Comparing nanobody variants against SpoVG

The target is the bacterial putative septation protein SpoVG: MQITDIKIRRIYQDNRLRALVSLTLDGELAVHDIKVIEGPERLFVAMPSRRDDNGTFRDIVHPITSDMRQRVESQILAAYHAYIDALKSTRDIQPKEEAPAENAPAQEE

The starting nanobody, numbered sequentially along its chain, is: QVQLVESGGGLVQPGGSLRLSCAASGFGEGRLVIIVMGWFRQAPGQGLEAVAAIDMSLGNTYYADSVKGRFTISRDNSKNTLYLQMNSLRAEDTAVYYCAAVAVRLGGPGSYSDYWGQGTLVTVSS

Here is the predicted structure of the unmutated complex.
Amino acid sequence: MQITDIKIRRIYQDNRLRALVSLTLDGELAVHDIKVIEGPERLFVAMPSRRDDNGTFRDIVHPITSDMRQRVESQILAAYHAYIDALKSTRDIQPKEEAPAENAPAQEE
Amino acid sequence: QVQLVESGGGLVQPGGSLRLSCAASGFGEGRLVIIVMGWFRQAPGQGLEAVAAIDMSLGNTYYADSVKGRFTISRDNSKNTLYLQMNSLRAEDTAVYYCAAVAVRLGGPGSYSDYWGQGTLVTVSS
Repeated sequence: MQITDIKIRRIYQDNRLRALVSLTLDGELAVHDIKVIEGPERLFVAMPSRRDDNGTFRDIVHPITSDMRQRVESQILAAYHAYIDALKSTRDIQPKEEAPAENAPAQEE
Repeated sequence: QVQLVESGGGLVQPGGSLRLSCAASGFGEGRLVIIVMGWFRQAPGQGLEAVAAIDMSLGNTYYADSVKGRFTISRDNSKNTLYLQMNSLRAEDTAVYYCAAVAVRLGGPGSYSDYWGQGTLVTVSS
């Protein structure tokens, strides 16, 4: 089962909830309402959940293998960091020495 | 074979307008999801300056203070082409303009990469 698309649906400022994200699996199944959350020591990814009859929140969709869990988390956090780092590059547009240093050569073929 | 190709550069008089285009190809085949695209520029003897950016999911736009109100970044509905509409051009806008993209490789180790075009020259002079 492969992740075939990642879309950031919402970004939050000044909130422990940092983003809402959607995944597409095998080009055929979409999973919505995946959350990027700022925890005490790091960002983590929370799967869509629903409150059960006991009042406990339970995931309605989740990875069942450690490999899939790691891939989901790392891919979503990479997308989030790509967004945030690109945004940082466009705010406070003050070219310092060579930094942003995104003067990487053009890629052709 | 990931590729970004700029076009639309040229010579224009101060106060004039110019529209740059950037065509993106090969990203789907490379299993790359573009998160943000943007324009950078480099004037002679200067470093790179970020000009404008647009996120590919939400459509939020960001501009350098030096171009706000004069430049507009946009994309087509197919998301294959990025545009920069440049109005009220000034001599200080003279630069090589580069299209850039930040993308995540699906199925990879959870990193992102930058991709760059070759640049298109914009000259603003009488």

All structures and binding outcomes here are computed predictions, not measurements.

The first mutant is V36→W in the nanobody's CDR1, where valine rests against Y83 and A86 on a target helix. Would binding suffer with tryptophan there?

Prediction: Yes, it would, so the start remains the working design. Tryptophan reaches on to target L87 and T90 and hydrogen bonds to the Y83 backbone, but the pose shifts. Binder Y62 loses its hydrogen bond to Y83, and binder A50 and V102 lose their packing. The large ring seems to gain contacts at its neighbors' expense.

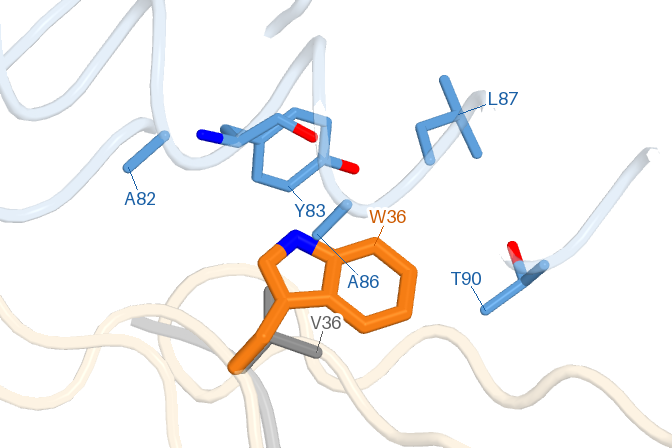
V36→W near target A82, Y83, A86, L87 and T90, with the old side chain gray, the new one orange and target residues blue. Each close-up shows one of several predicted models, with close polar atoms joined by dashes; the text goes by what most predictions agree on, which may be fewer bonds.

Two CDR3 substitutions come together in G108→H and D114→K. The G108 backbone hydrogen bonds to target Q75, while D114 only grazes target E102. Is the pair harmful or helpful?

Prediction: Harmful, apparently. H108 gives up the hydrogen bond and K114 finds no lasting partner. Binder L106 and P109 gain some packing, but binder I35 leaves target A79. The loop may miss glycine's flexibility, though neither substitution can be blamed alone.

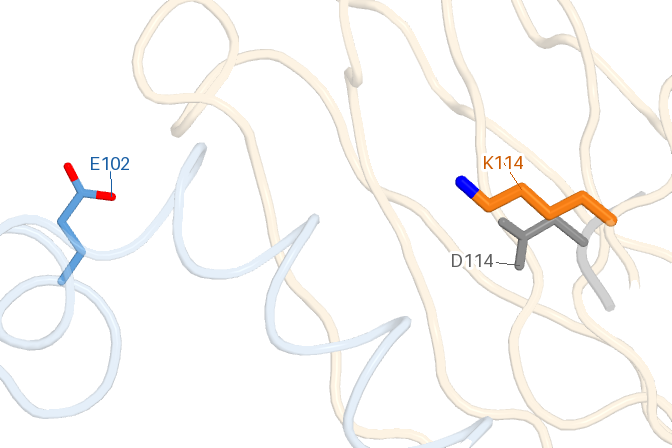
D114→K with target E102.

D114→I changes that lightly engaged aspartate by itself, putting a branched hydrophobic side chain near target E102. What is the impact on binding?

Prediction: Strongly negative, most likely. The nanobody no longer settles into a reliable pose. Aspartate's faint contact does not explain so large an effect.

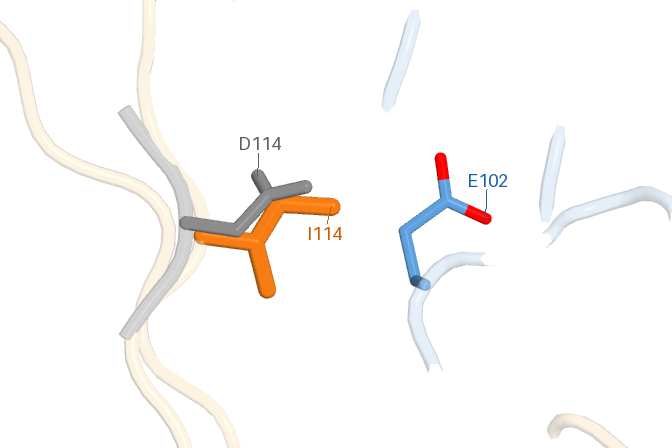
D114→I laid onto the earlier design's pose, with target E102.

In CDR1, R31→G removes an arginine that hydrogen bonds to target Q2. True or false: this mutant and the working design bind about equally?

Prediction: False; the mutant binds far worse, and its placement on the target becomes uncertain. Losing the hydrogen bond may matter, and another glycine beside binder G30 could leave the loop too floppy.

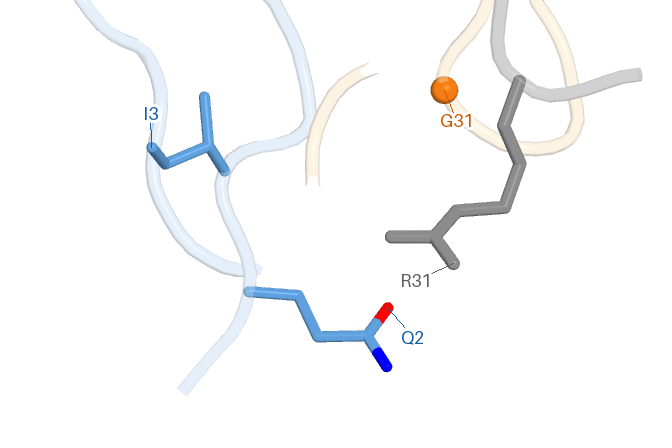
R31→G laid onto the earlier design's pose, with target Q2 and I3.

Back in CDR3, D114→Y puts an aromatic ring in place of the aspartate that skims target E102. Does it hurt binding?

Prediction: No, it helps, and this mutant becomes the working design. Tyrosine only brushes target D85, A86, S89 and A106, but the pose shifts. Binder Y62 now meets target T90, binder Y112 meets target A78, and the binder's G110 backbone hydrogen bonds to target S74, while its R105 backbone lets go of target Q75. The benefit may be indirect, through how CDR3 sits. Removing the charge is not enough, since isoleucine does that too.

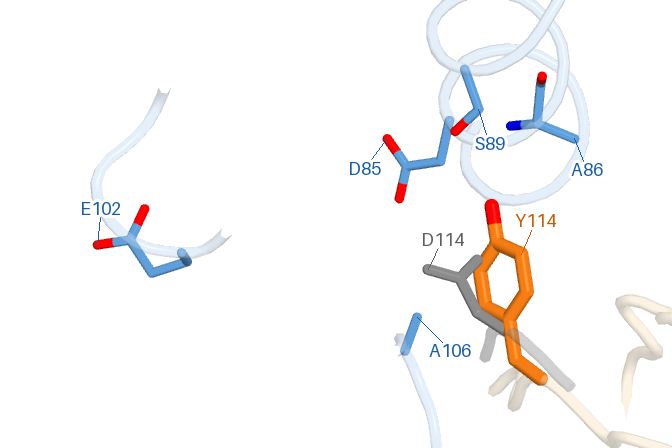
D114→Y with target D85, A86, S89, E102 and A106.

The next mutant combines R105→L and Y114→V in CDR3. Both old residues make only glancing contact, the arginine with target Q75 and the tyrosine with target D85, A86, S89 and A106. Would binding suffer?

Prediction: Yes, severely, and no dependable pose emerges. Valine branches close to the backbone, as isoleucine does, so position 114 may tolerate that shape poorly. The loss of the charged arginine could equally be responsible.

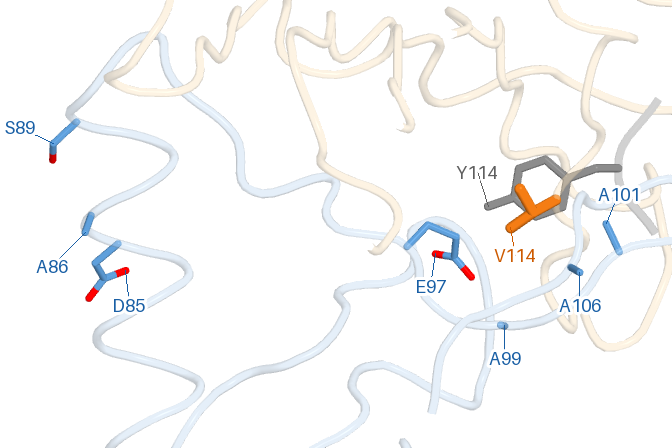
Y114→V with target D85, A86, S89, E97, A99, A101 and A106.

G107→V adds a side chain to a CDR3 glycine that lightly touches target Q75 in the working design. Is that harmful or helpful?

Prediction: Very harmful, apparently. The complex cannot be modelled with confidence. Glycine allows tight turns and close backbone approaches, and valine probably lacks either the room or the flexibility to stand in.

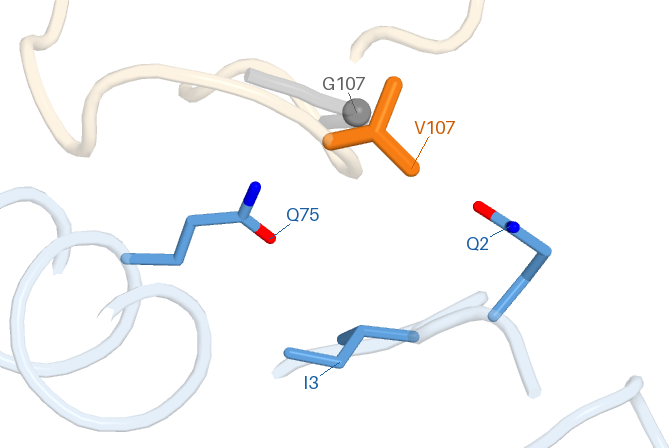
G107→V laid onto the earlier design's pose, with target Q2, I3 and Q75.

Next door, L106→N replaces a leucine that nestles against target I3, T4 and I6, where a loop runs into a strand. How does this affect binding?

Prediction: Very negatively, most likely, with no convincing pose left. Asparagine is close to leucine in size, but its polar amide is presumably a poor partner for the target's greasy isoleucines.

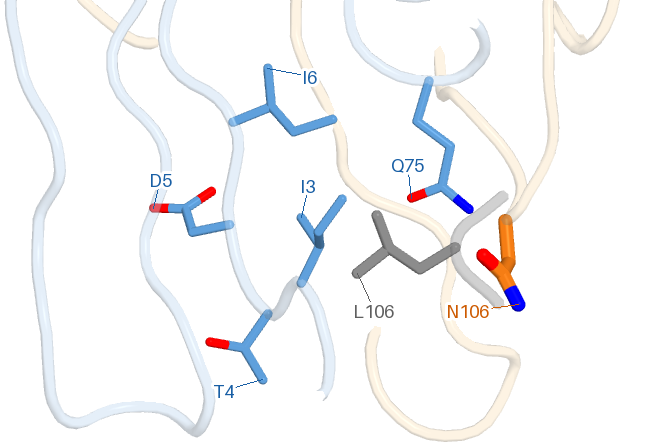
L106→N laid onto the earlier design's pose, with target I3, T4, D5, I6 and Q75.

Y112→P changes a CDR3 tyrosine that lies along target A78, H81, A82 and D85 and hydrogen bonds to D85. Is it true that binding stays about the same?

Prediction: False; the mutant binds much worse and has no well-defined position on the target. Proline cannot supply the ring's broad surface or its hydroxyl, and it may also bend the loop out of shape.

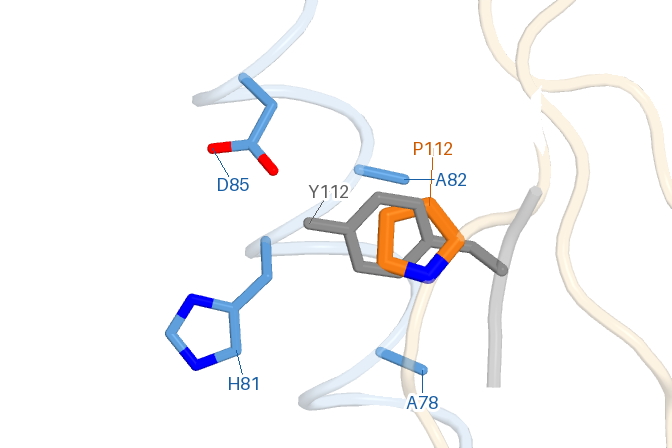
Y112→P laid onto the earlier design's pose, with target A78, H81, A82 and D85.

R105→K swaps one positive side chain for another at a CDR3 position that just reaches target Q75. Does it hurt binding?

Prediction: No, binding is essentially unchanged, and the working design keeps its arginine. In a shifted pose, the K105 backbone hydrogen bonds to Q75, while binder G110 and Y112 lose their hydrogen bonds to target S74 and D85. The changes seem to roughly balance.

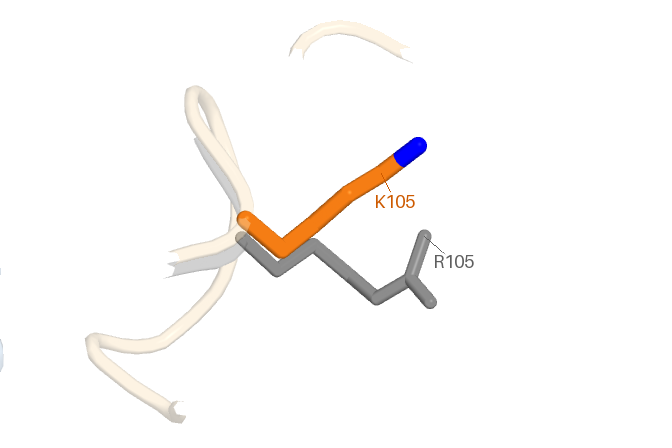
R105→K, with no target residue close enough to be drawn.

G110→D puts an acid at a CDR3 glycine whose backbone hydrogen bonds to target S74. Would binding suffer?

Prediction: Yes, greatly. Aspartate sits against S74, but the hydrogen bond is gone and the pose moves. Binder R105 regains its backbone bond to target Q75 as binder G108 loses its own, and binder Y112 leaves target A78. A side chain here probably disturbs how the loop lies along the helix.

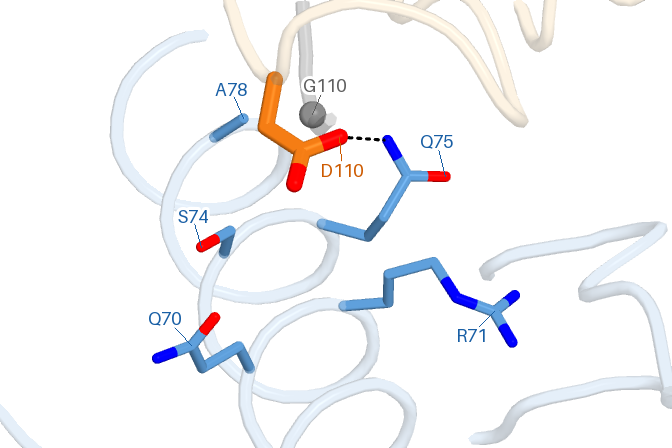
G110→D with target Q70, R71, S74, Q75 and A78.

L106→Q brings a longer side chain to the CDR3 position where leucine contacts target I3, T4 and I6. Is glutamine harmful or helpful?

Prediction: Decidedly harmful, apparently, with a large drop and no trustworthy pose. Glutamine has more reach than asparagine yet fares similarly, which suggests that polarity is the shared problem.

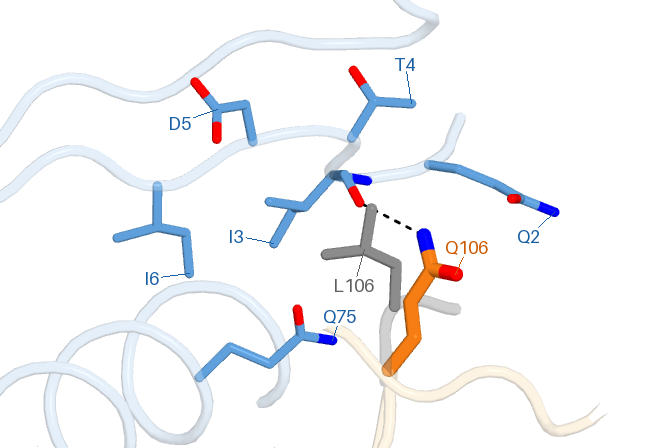
L106→Q with target Q2, I3, T4, D5, I6 and Q75.

Y112→K places a positive charge where the binder's tyrosine covers the target helix from A78 to the acidic D85. What is the impact on binding?

Prediction: Sharply negative, most likely. Lysine could in principle pair with D85, but no credible complex forms. Together with the proline result, this suggests that the flat aromatic surface matters here.

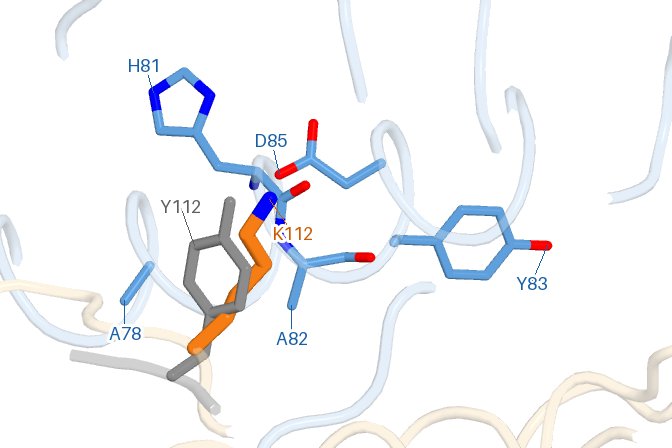
Y112→K laid onto the earlier design's pose, with target A78, H81, A82, Y83 and D85.

L106→I moves the branch point of the side chain resting on target I3, T4 and I6. True or false: the mutant and the working design bind about equally?

Prediction: False; the mutant binds worse, though the loss is smaller than with either amide. Isoleucine touches the same residues, and binder R105 and Y114 gain hydrogen bonds to target Q75 and D85. However, binder Y112 loses its bond to D85 and binder I35 leaves target A79. Shape seems to count as well as hydrophobicity.

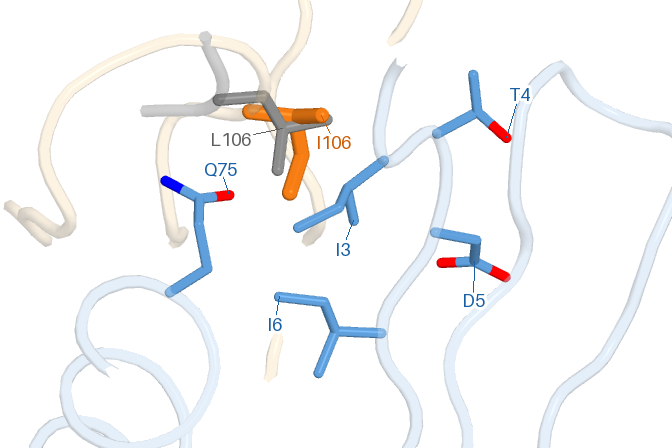
L106→I with target I3, T4, D5, I6 and Q75.

G30→A in CDR1 comes with M56→A in CDR2. Neither old residue has a consistent contact with the target. Does the pair hurt binding?

Prediction: No, it helps, and both alanines join the working design. Neither makes steady contact, and the shifted pose separates binder Y62 from target T90, so the contacts do not explain the gain. Altered loop conformation is one possibility, but the credit cannot be assigned to either substitution.

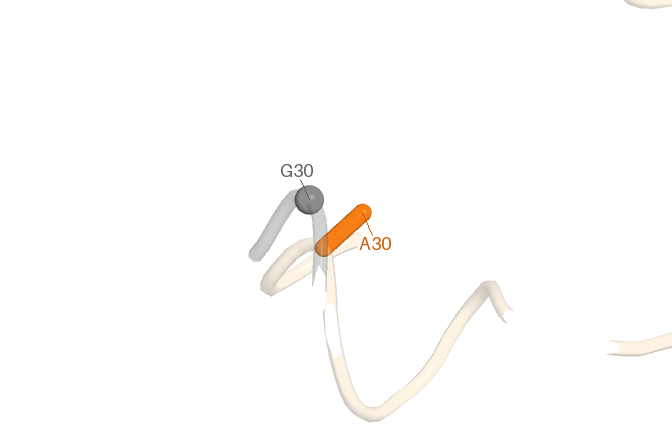
G30→A, with no target residue close enough to be drawn.

In CDR2, L58→E replaces a leucine that leans on R9 in a target strand. Would binding suffer?

Prediction: No, it would actually improve, and E58 enters the working design. Glutamate keeps the packing against R9 and adds a salt bridge. The pose shifts, costing the hydrogen bonds from binder R31, G108 and G110 to target I3, Q75 and S74, respectively. Pairing the opposite charges appears to outweigh those losses.

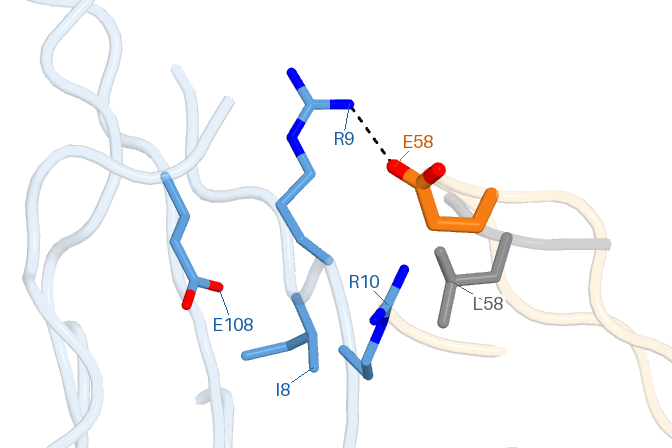
L58→E with target I8, R9, R10 and E108.

I35→L reshapes a CDR1 side chain that fits against target A79, A82 and Y83. Is it harmful or helpful?

Prediction: Harmful, apparently, so isoleucine stays. Leucine keeps only the A79 contact. Binder V104 also comes away from target A78 and A79, and binder G107 loses a backbone hydrogen bond to target Q75. Isoleucine's branching probably suits this face of the helix better and helps CDR3 settle beside it.

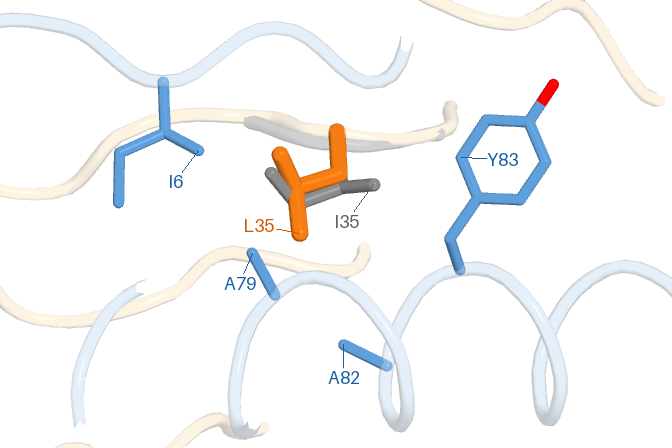
I35→L with the old binder laid onto the new pose, showing target I6, A79, A82 and Y83.

The best design overall carries G30→A, M56→A, L58→E and D114→Y. It is predicted to bind far better than the start, with a confidently modelled interface.

Its sequence is: QVQLVESGGGLVQPGGSLRLSCAASGFGEARLVIIVMGWFRQAPGQGLEAVAAIDASEGNTYYADSVKGRFTISRDNSKNTLYLQMNSLRAEDTAVYYCAAVAVRLGGPGSYSYYWGQGTLVTVSS

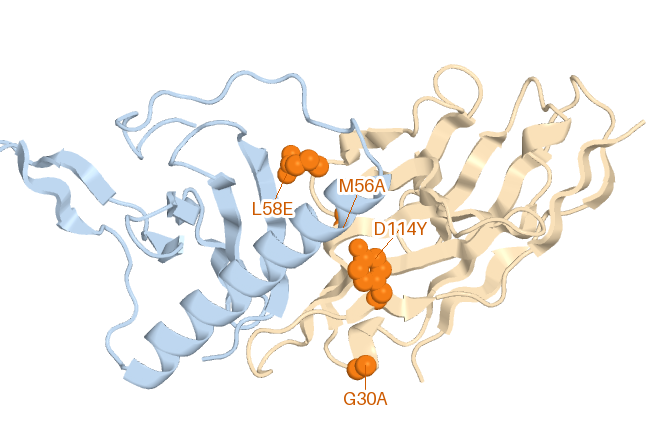
The whole final complex, with the target pale blue, the binder pale orange and side chains that differ from the start as orange spheres.

What does SpoVG want from a binder? The predictions favor close hydrophobic and aromatic packing along its helix from A78 to T90. Binder I35, V36, V102, V104 and Y112 supply much of this, with framework F40 and A50 at the far end. Binder D55 and Y62 hydrogen bond to target Y83, and binder Y112 to target D85. Along the target's strand, the predictions favor leucine at binder position 106 against I3, T4 and I6, and glutamate at position 58 opposite R9, with binder S57 bonding to the I8 backbone.

They also favor glycines at binder positions 107 and 110, and possibly 108, where CDR3 runs close to target S74 and Q75. Position 105 accepts arginine or lysine. Some preferences involve little direct contact in the final model: tyrosine at 114, alanines at 30 and 56 as a pair, and arginine over glycine at 31, a comparison made only in the starting design.

The changes to avoid, by these predictions, are tryptophan's bulk at 36, polar amides at 106, loss of the ring at 112 and isoleucine at 114. Even exchanging leucine and isoleucine at 35 or 106 weakens predicted binding, so these side chains seem to need the matching shape as well as the matching chemistry.